Study Questions on a Nanobody Against the RelE Toxin

The target is the addiction module toxin RelE from an unclassified member of the Acidobacteriota.

Target sequence: MIIITEERLIEYTKQHPDAASSLLRWGALVRAAKWRNVADTRRTFSHADPVGQCTIFNIKGNDYRLITGIDYGLQTVSLKHFLTHSEYNRGGWKKNC

Starting nanobody, with residues counted straight along the chain: QVQLQESGGGLVEAGGSLRLSCLGSGLTVTFVRMGWFRQAPGKEREFVASIPLSGGTTNYADSVKGRFTISRDNAKNTVYLQMSSLKPEDTAVYYCAGISRRLGLVWGQGTQVTVSS

Predicted complex (target, then binder):
Amino acid sequence: MIIITEERLIEYTKQHPDAASSLLRWGALVRAAKWRNVADTRRTFSHADPVGQCTIFNIKGNDYRLITGIDYGLQTVSLKHFLTHSEYNRGGWKKNC
Amino acid sequence: QVQLQESGGGLVEAGGSLRLSCLGSGLTVTFVRMGWFRQAPGKEREFVASIPLSGGTTNYADSVKGRFTISRDNAKNTVYLQMSSLKPEDTAVYYCAGISRRLGLVWGQGTQVTVSS
């Protein structure tokens, strides 16, 4: 899968340095993956959660949520938001899904 | 501003063939993956085919497998869609798409393909 963008992924690691190793591991698995559908995504990340046009990943256990858009035809994963658990629960990210 | 230009659309009889071309313009734009989408009247835009910059895996929609072939000429910065055994159901506006590291997803303006029975 192609991450859009790798620069944004690195920016997230700087904003939350405690999540950096988890984010970089997520990135490595995504780059190696060839997902055809949400079932394939869930084989890589069992807790991946499709919500509207978004797919949500858990990062560093339950501490963070990574909000993405996946285009399976183009093999892309677009980074939309990187949120703490409390920011995620406020729900503001849903309007972009 | 559009950096992708489609050509080769037109009217064709069922069972016929067409070759679509997509010219990627710009020394300032590097695509890492390119593809084709189509949109029939009153329907959502659907995936048709995609090809990576390298010799990686091509992807096809199930509805076009065995009939359509995507290819790329890196020297000409061009992506092709060879369409064969065309059906009336293939009638749509065909859009080229490219993934740019700078711009993300880039769309062409589209080319009409009409398959008569």

Every structure described here is a computed model, and every effect on binding is likewise a calculation, not a laboratory measurement.

Trial 1. The edit is L to I at position 105, in CDR3, the longest of the nanobody's three binding loops. The starting design has no reliably modelled position on the target, so what L105 touches cannot be said. What does a change between two greasy side chains of equal size do?

Result: A predicted gain, and a clear one. I105 is now modelled in light contact with the target's L74 and T76. The two side chains differ only in where they branch, so shape may be what matters, but with no earlier contacts to compare, the cause stays open. I105 is carried forward into the best design so far.

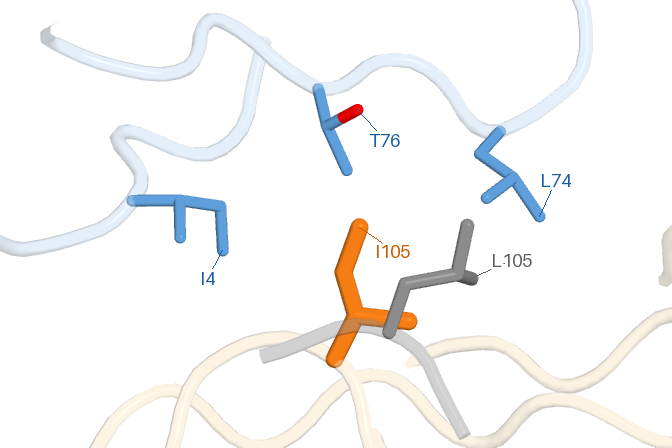
Close-up of L to I at position 105, with the old side chain in gray, the new one in orange and the target's I4, L74 and T76 in blue. Dashes in these pictures mark polar contacts in a single prediction; the discussion ignores those that don't recur across predictions.

Trial 2. Two edits are made together: R to D at position 33, in CDR1, and G to A at position 104, in CDR3. In the best design so far, R33 lies against the target's L74, while G104 lightly touches the target's I4 and T5. Can the interface absorb both?

Result: The pair is predicted to be strongly deleterious, and the best design so far is kept. The model no longer settles on a trustworthy placement, so no new contacts can be read. Aspartate is much shorter than arginine and carries the opposite charge, so it probably cannot cover L74 in the same way. The alanine may also contribute, and this trial cannot separate the two.

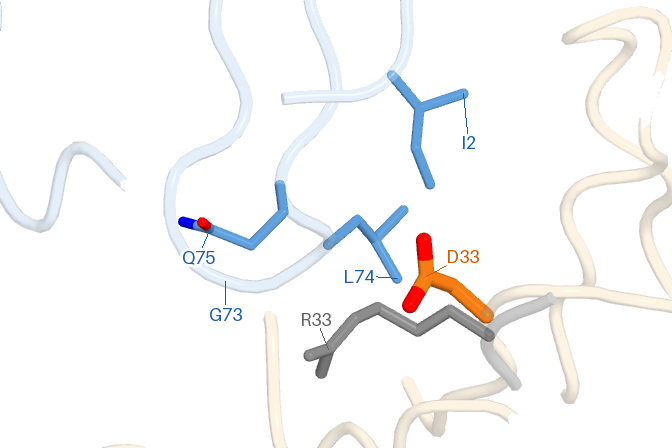
Close-up of R to D at position 33, with the variant laid onto the earlier design's pose and the target's I2, G73, L74 and Q75 shown.

Trial 3. The edit is G to T at position 104, made alone. G104 still has its light contact with the target's I4 and T5. Is there space here for a side chain?

Result: Predicted binding is far weaker, and G104 stays. The variant has no dependable pose, so the fate of the contact is unknown. Glycine has no side chain, and the likely reading is that threonine brings bulk to a spot that has little room for it.

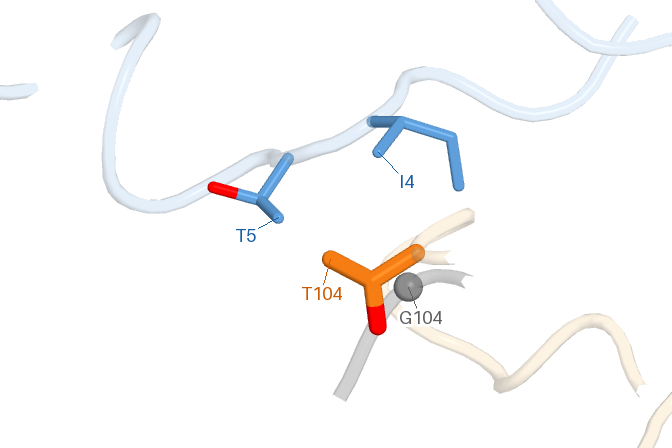
Close-up of G to T at position 104, with the variant laid onto the earlier design's pose and the target's I4 and T5 shown.

Trial 4. Two edits fall in CDR2: S to G at position 50 and N to S at position 59. The side chains of S50 and N59 each form a hydrogen bond to the backbone of the target's G73. What follows when both are trimmed?

Result: A predicted loss of plain size, so neither edit is kept. G50 has no steady contact with the target, and S59 only grazes G73. The binder's F37, a framework residue, now packs against the target's D71, but that does not make up the difference. Losing hydrogen bonds to G73 is a reasonable explanation, though the trial does not show which of the two counts for more.

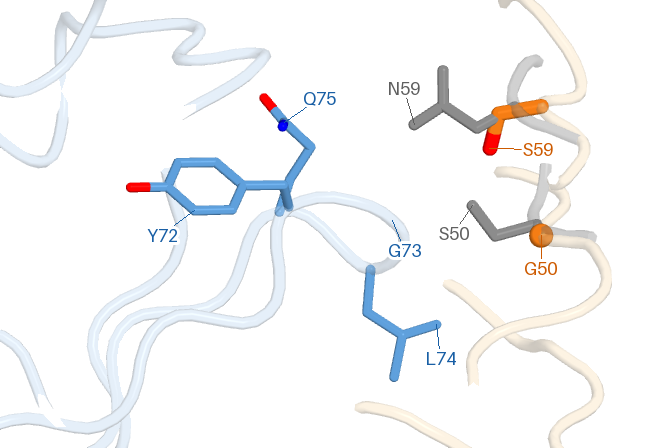
Close-up of S to G at position 50 and N to S at position 59, with the target's Y72, G73, L74 and Q75 shown.

Trial 5. The edit is I to L at position 99, in CDR3. I99 sits against three target residues: I2, L74 and T76. Will another greasy side chain of the same size serve as well?

Result: No, by this prediction: the edit is strongly deleterious, and I99 remains for now. The modelled pose is no longer reliable, so leucine's contacts cannot be described. Size and greasiness are unchanged, which leaves the difference in branching as a possible cause and no firm explanation.

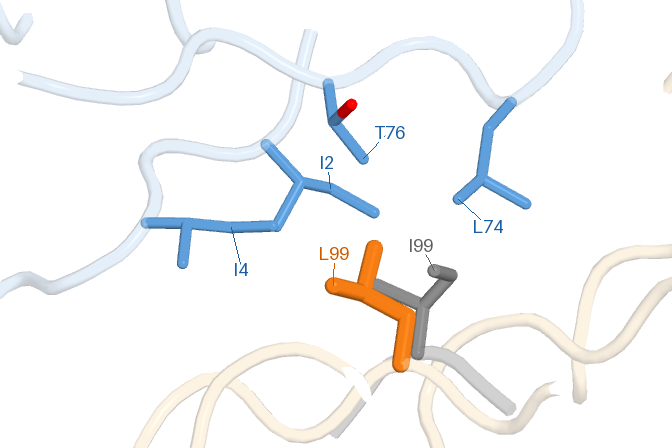
Close-up of I to L at position 99, with the target's I2, I4, L74 and T76 shown.

Trial 6. The edit is R to W at position 33, in CDR1. R33 rests against the target's L74. Could a large aromatic ring cover that leucine instead?

Result: Predicted binding is much weaker, and the best design so far still carries R33. Once more the model finds no placement to trust. Tryptophan is greasy enough to suit a leucine, so greasiness alone is not the answer. It is also bulky and uncharged, and arginine's long, slimmer, charged chain probably fits this spot better.

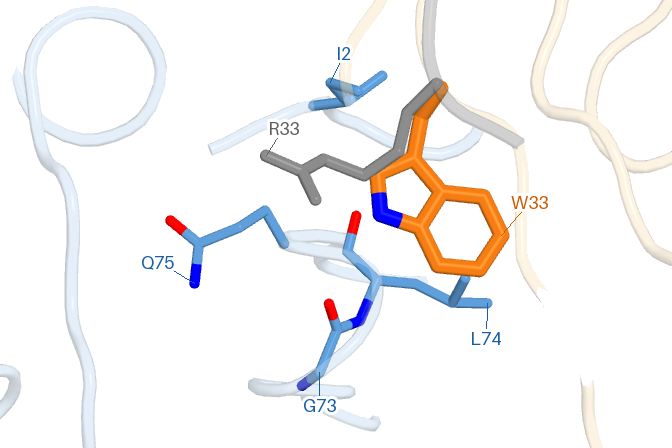
Close-up of R to W at position 33, with the variant laid onto the earlier design's pose and the target's I2, G73, L74 and Q75 shown.

Trial 7. Two edits are made together: N to L at position 59, in CDR2, and S to N at position 100, in CDR3. N59 has its side-chain hydrogen bond to the backbone of the target's G73, while S100 has no steady contact with the target. Is that hydrogen bond worth giving up?

Result: The pair is predicted to be beneficial by a clear margin, and both edits are carried forward. L59 now packs on the target's R36 and Q75, and N100 lightly touches the target's I4. Elsewhere, the binder's R33 gains contact with Q75 and its A97 with L74. Leucine's greasy surface may repay the lost hydrogen bond by covering more of the target, but the share owed to N100 is unknown.

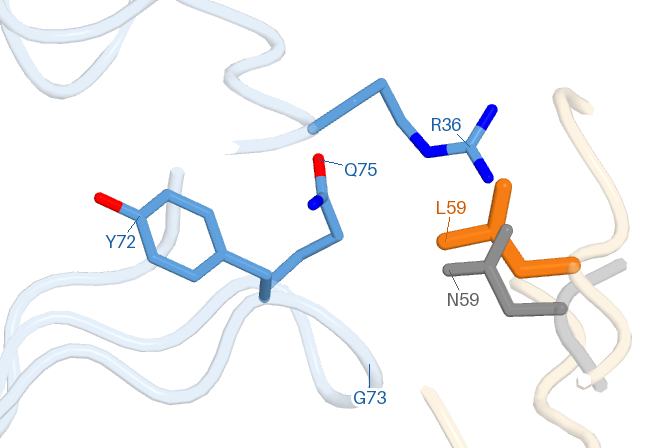
Close-up of N to L at position 59, with the target's R36, Y72, G73 and Q75 shown.

Trial 8. The edit is S to D at position 50, in CDR2. S50 uses its side chain to hydrogen-bond to the backbone of the target's G73. Can a larger, negatively charged side chain take over?

Result: A large predicted loss, so S50 stays. The variant is left without a dependable pose, and its contacts cannot be read. Aspartate can also form hydrogen bonds, so the trouble more likely comes from its added size or its negative charge, at a site that already includes the target's own acidic D71.

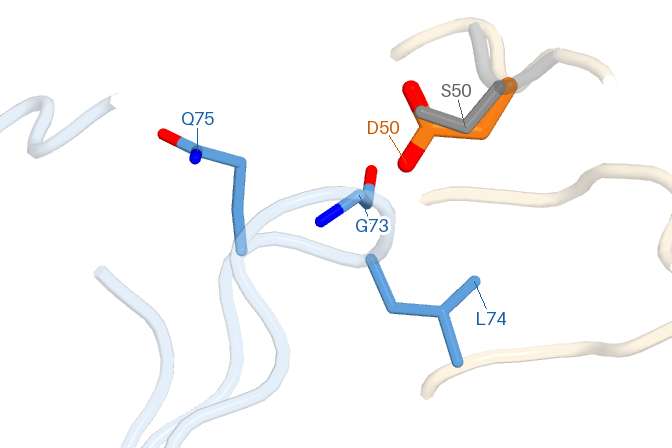
Close-up of S to D at position 50, with the variant laid onto the earlier design's pose and the target's G73, L74 and Q75 shown.

Trial 9. The edit is R to Y at position 102, in CDR3. R102 makes only slight contact with the target's T5. Does so marginal a residue matter?

Result: It appears to, since predicted binding is weaker, though not drastically, and R102 is retained. Y102 touches T5 just as lightly as arginine did, so the contacts do not account for the loss. The edit does remove a positive charge, which is one possible factor.

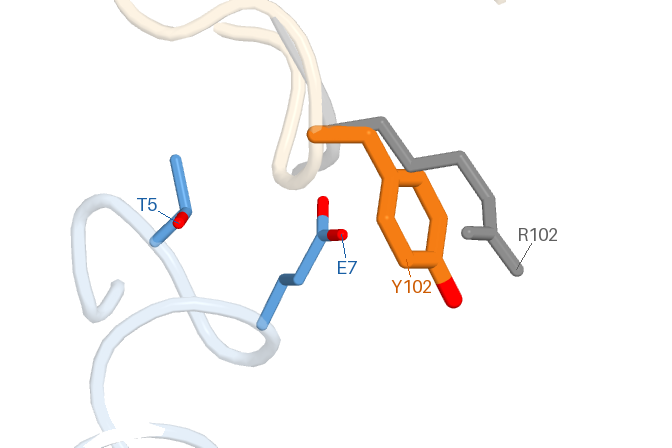
Close-up of R to Y at position 102, with the target's T5 and E7 shown.

Trial 10. The edit is N to F at position 100, in CDR3. N100 brushes the target's I4, a greasy residue. Would a greasy aromatic ring do more with it?

Result: The edit is predicted to be strongly deleterious, and N100 is kept. F100 gets no closer to I4 than asparagine did, and in CDR2 the binder's L59 loses its packing on the target's R36. The large ring seems to bring bulk without any new contact, and it may disturb the neighboring surface.

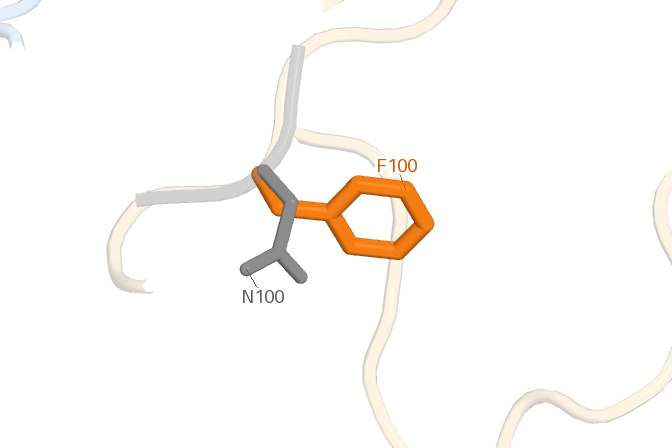
Close-up of N to F at position 100, where no target residue is close enough to be drawn.

Trial 11. The edit is I to S at position 99, in CDR3. I99 packs against the target's I2, L74 and T76. What happens when this greasy side chain gives way to a small polar one?

Result: A clear predicted gain, and S99 joins the best design so far. S99 itself touches less, keeping only light contact with L74 and T76, and the binder's A97 no longer packs closely on L74. In exchange, the binder's I105 now packs on the target's D71. A smaller side chain at 99 may let the loop settle differently, so that one residue's loss becomes another's gain.

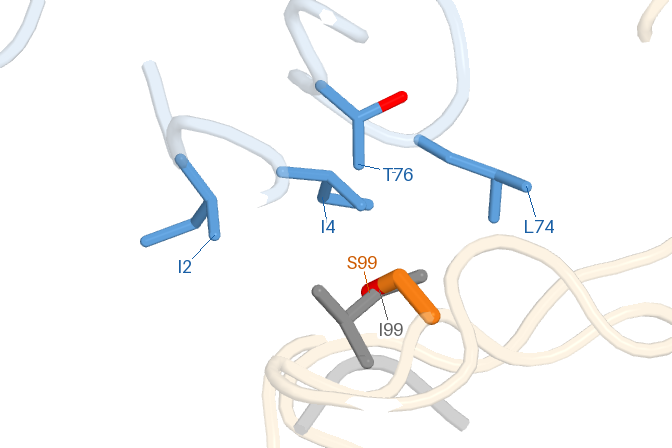
Close-up of I to S at position 99, with the target's I2, I4, L74 and T76 shown.

Trial 12. The edit is R to Y at position 101, in CDR3. R101 packs on the target's I2. Can an aromatic side chain hold the same place?

Result: It holds the contact, yet predicted binding is weaker by a plain margin, and R101 remains. Y101 still packs on I2, and the binder's I105 even gains contact with the target's T76. The listed contacts therefore do not explain the loss. Arginine's positive charge is gone, and that may be part of the answer.

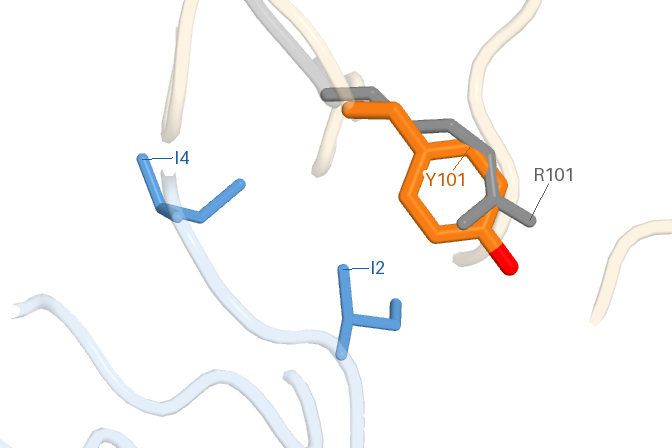
Close-up of R to Y at position 101, with the target's I2 and I4 shown.

Trial 13. The edit is A to V at position 97, at the start of CDR3. A97 just reaches the target's L74. Does a slightly larger greasy side chain improve the fit?

Result: Predicted binding is far weaker, and A97 stays. V97 does pack more fully on L74, but the binder's I105 loses its packing on the target's D71. The extra bulk probably shifts the loop, gaining a contact in one place at the expense of another.

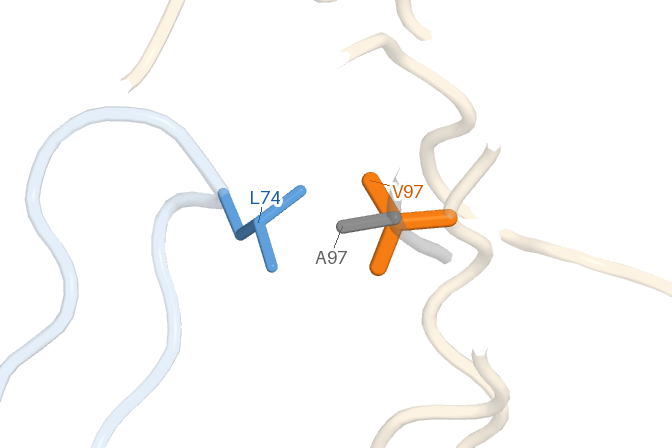
Close-up of A to V at position 97, with the target's L74 shown.

Trial 14. Two CDR3 edits are paired: S to L at position 99 and G to M at position 104. S99 lightly touches the target's L74 and T76, and G104 lightly touches the target's I4. Do larger greasy side chains help at these two points?

Result: The pair is predicted to be strongly deleterious, and neither edit is kept. No trustworthy pose remains from which to read contacts. Both edits add bulk where the best design so far has little, so crowding is the likely cause, with the blame undivided between them.

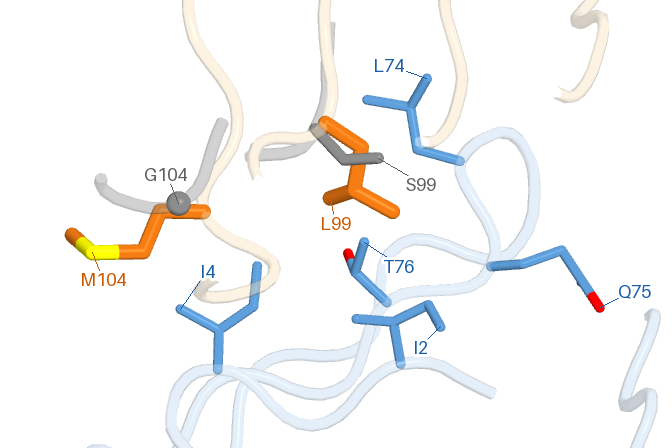
Close-up of S to L at position 99 and G to M at position 104, with the variant laid onto the earlier design's pose and the target's I2, I4, L74, Q75 and T76 shown.

Trial 15. The edits are V to N at position 32, in CDR1, and R to K at position 102, in CDR3. V32 packs on the target's I2, and R102 lightly touches the target's T5. Is either replacement close enough in character?

Result: Together they bring a large predicted loss, and both are dropped. The model offers no reliable position for either new residue. Asparagine is polar and a poor match for greasy I2, which may be the larger problem, since lysine at least preserves the positive charge. The trial does not separate them.

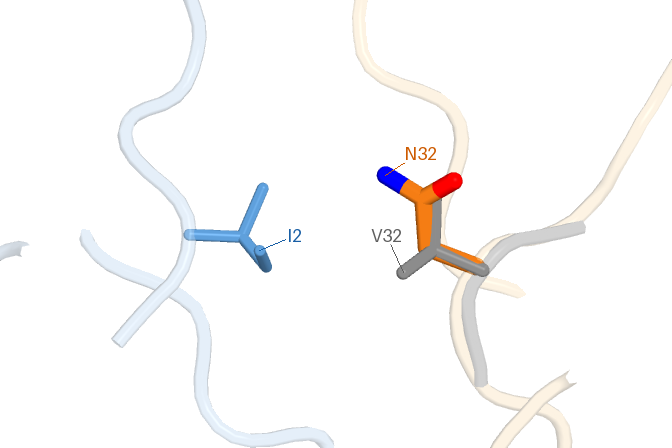
Close-up of V to N at position 32, with the variant laid onto the earlier design's pose and the target's I2 shown.

Trial 16. Two more CDR3 edits are paired: R to I at position 101 and G to L at position 104. R101 packs on the target's I2, and G104 just touches the target's I4. Both target residues are greasy, so do greasy partners suit them?

Result: Not in this prediction, where binding is much weaker and the best design so far is unchanged. The pose is lost, and the new contacts with it. Leucine puts bulk in glycine's place, and isoleucine gives up arginine's charge and length. Either could be responsible.

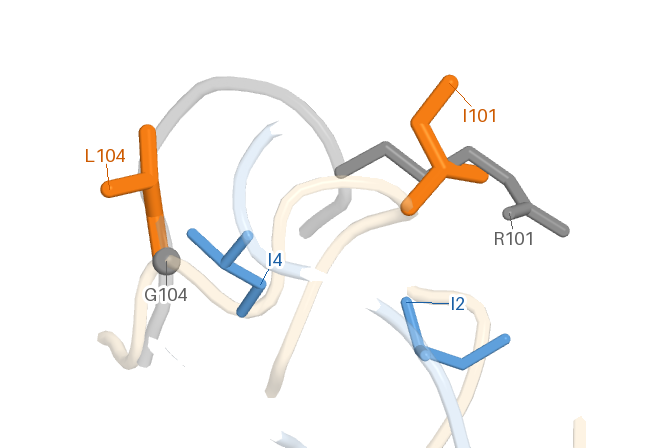
Close-up of R to I at position 101 and G to L at position 104, with the variant laid onto the earlier design's pose and the target's I2 and I4 shown.

Trial 17. The edits are L to R at position 59, in CDR2, and G to A at position 104, in CDR3. L59 packs on the target's R36 and Q75, and G104 has its light contact with the target's I4. Can a long charged side chain replace leucine?

Result: The pair is predicted to be strongly deleterious, and both edits are set aside. No confident placement survives. An arginine at 59 would bring a positive charge toward the target's own positive R36, a likely source of repulsion, though the alanine at 104 may share the blame.

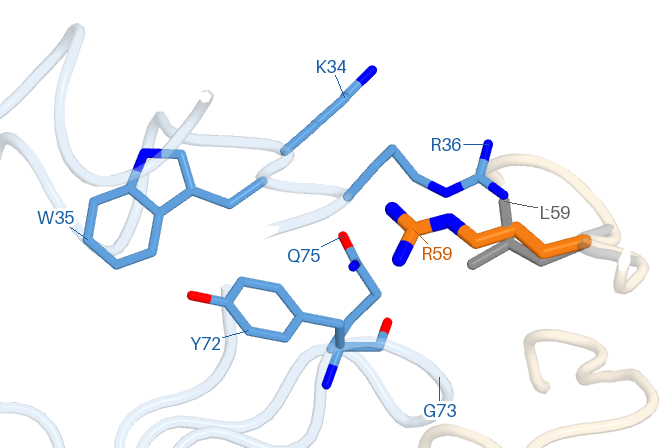
Close-up of L to R at position 59, with the variant laid onto the earlier design's pose and the target's K34, W35, R36, Y72, G73 and Q75 shown.

The best design overall is therefore the one reached in trial 11, which combines I105, L59, N100 and S99. Its predicted binding is far stronger than the starting design's, although its modelled interface earns only moderate confidence.

Final nanobody sequence: QVQLQESGGGLVEAGGSLRLSCLGSGLTVTFVRMGWFRQAPGKEREFVASIPLSGGTTLYADSVKGRFTISRDNAKNTVYLQMSSLKPEDTAVYYCAGSNRRLGIVWGQGTQVTVSS

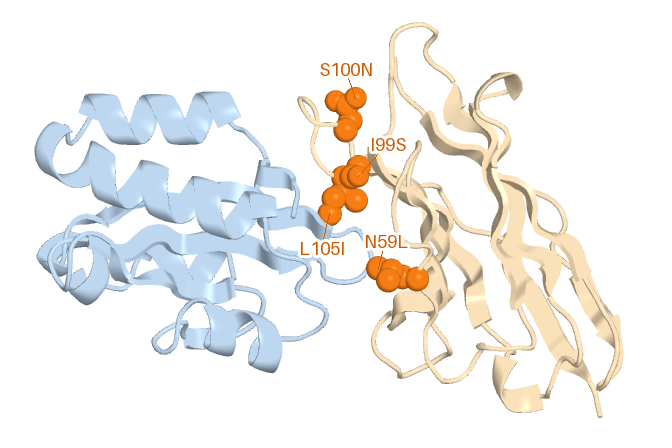
The whole final complex, with the target in pale blue, the binder in pale orange and the side chains that differ from the start as orange spheres.

What does this target want from a binder? The predictions favor a greasy side chain at 59, where leucine covers the target's R36 and Q75, though it arrived together with N100. They favor isoleucine at 105, against D71 and L74, and a small greasy valine at 32, against I2, though V32 was tested only in a pair. Framework residues F37, on D71 and L74, and F47, on G73, also carry the interface, but neither was varied.

Arginine is favored at 33, beside L74 and Q75, and at 101, beside I2. It is also favored at 102, where the contacts do not say why. Serine at 50 suits the backbone of G73.

The predictions advise against bulk in tight places. Position 104 does best as glycine: threonine alone is costly, and alanine, methionine and leucine all fail in pairs. Alanine is preferred to valine at 97, asparagine to phenylalanine at 100, and serine to isoleucine at 99. Negative charge at 50 is also best avoided, and probably at 33 too, where aspartate was tested only alongside another edit. The broader lesson is that a closer contact at one residue is not always a gain, because the rest of the loop has to fit as well.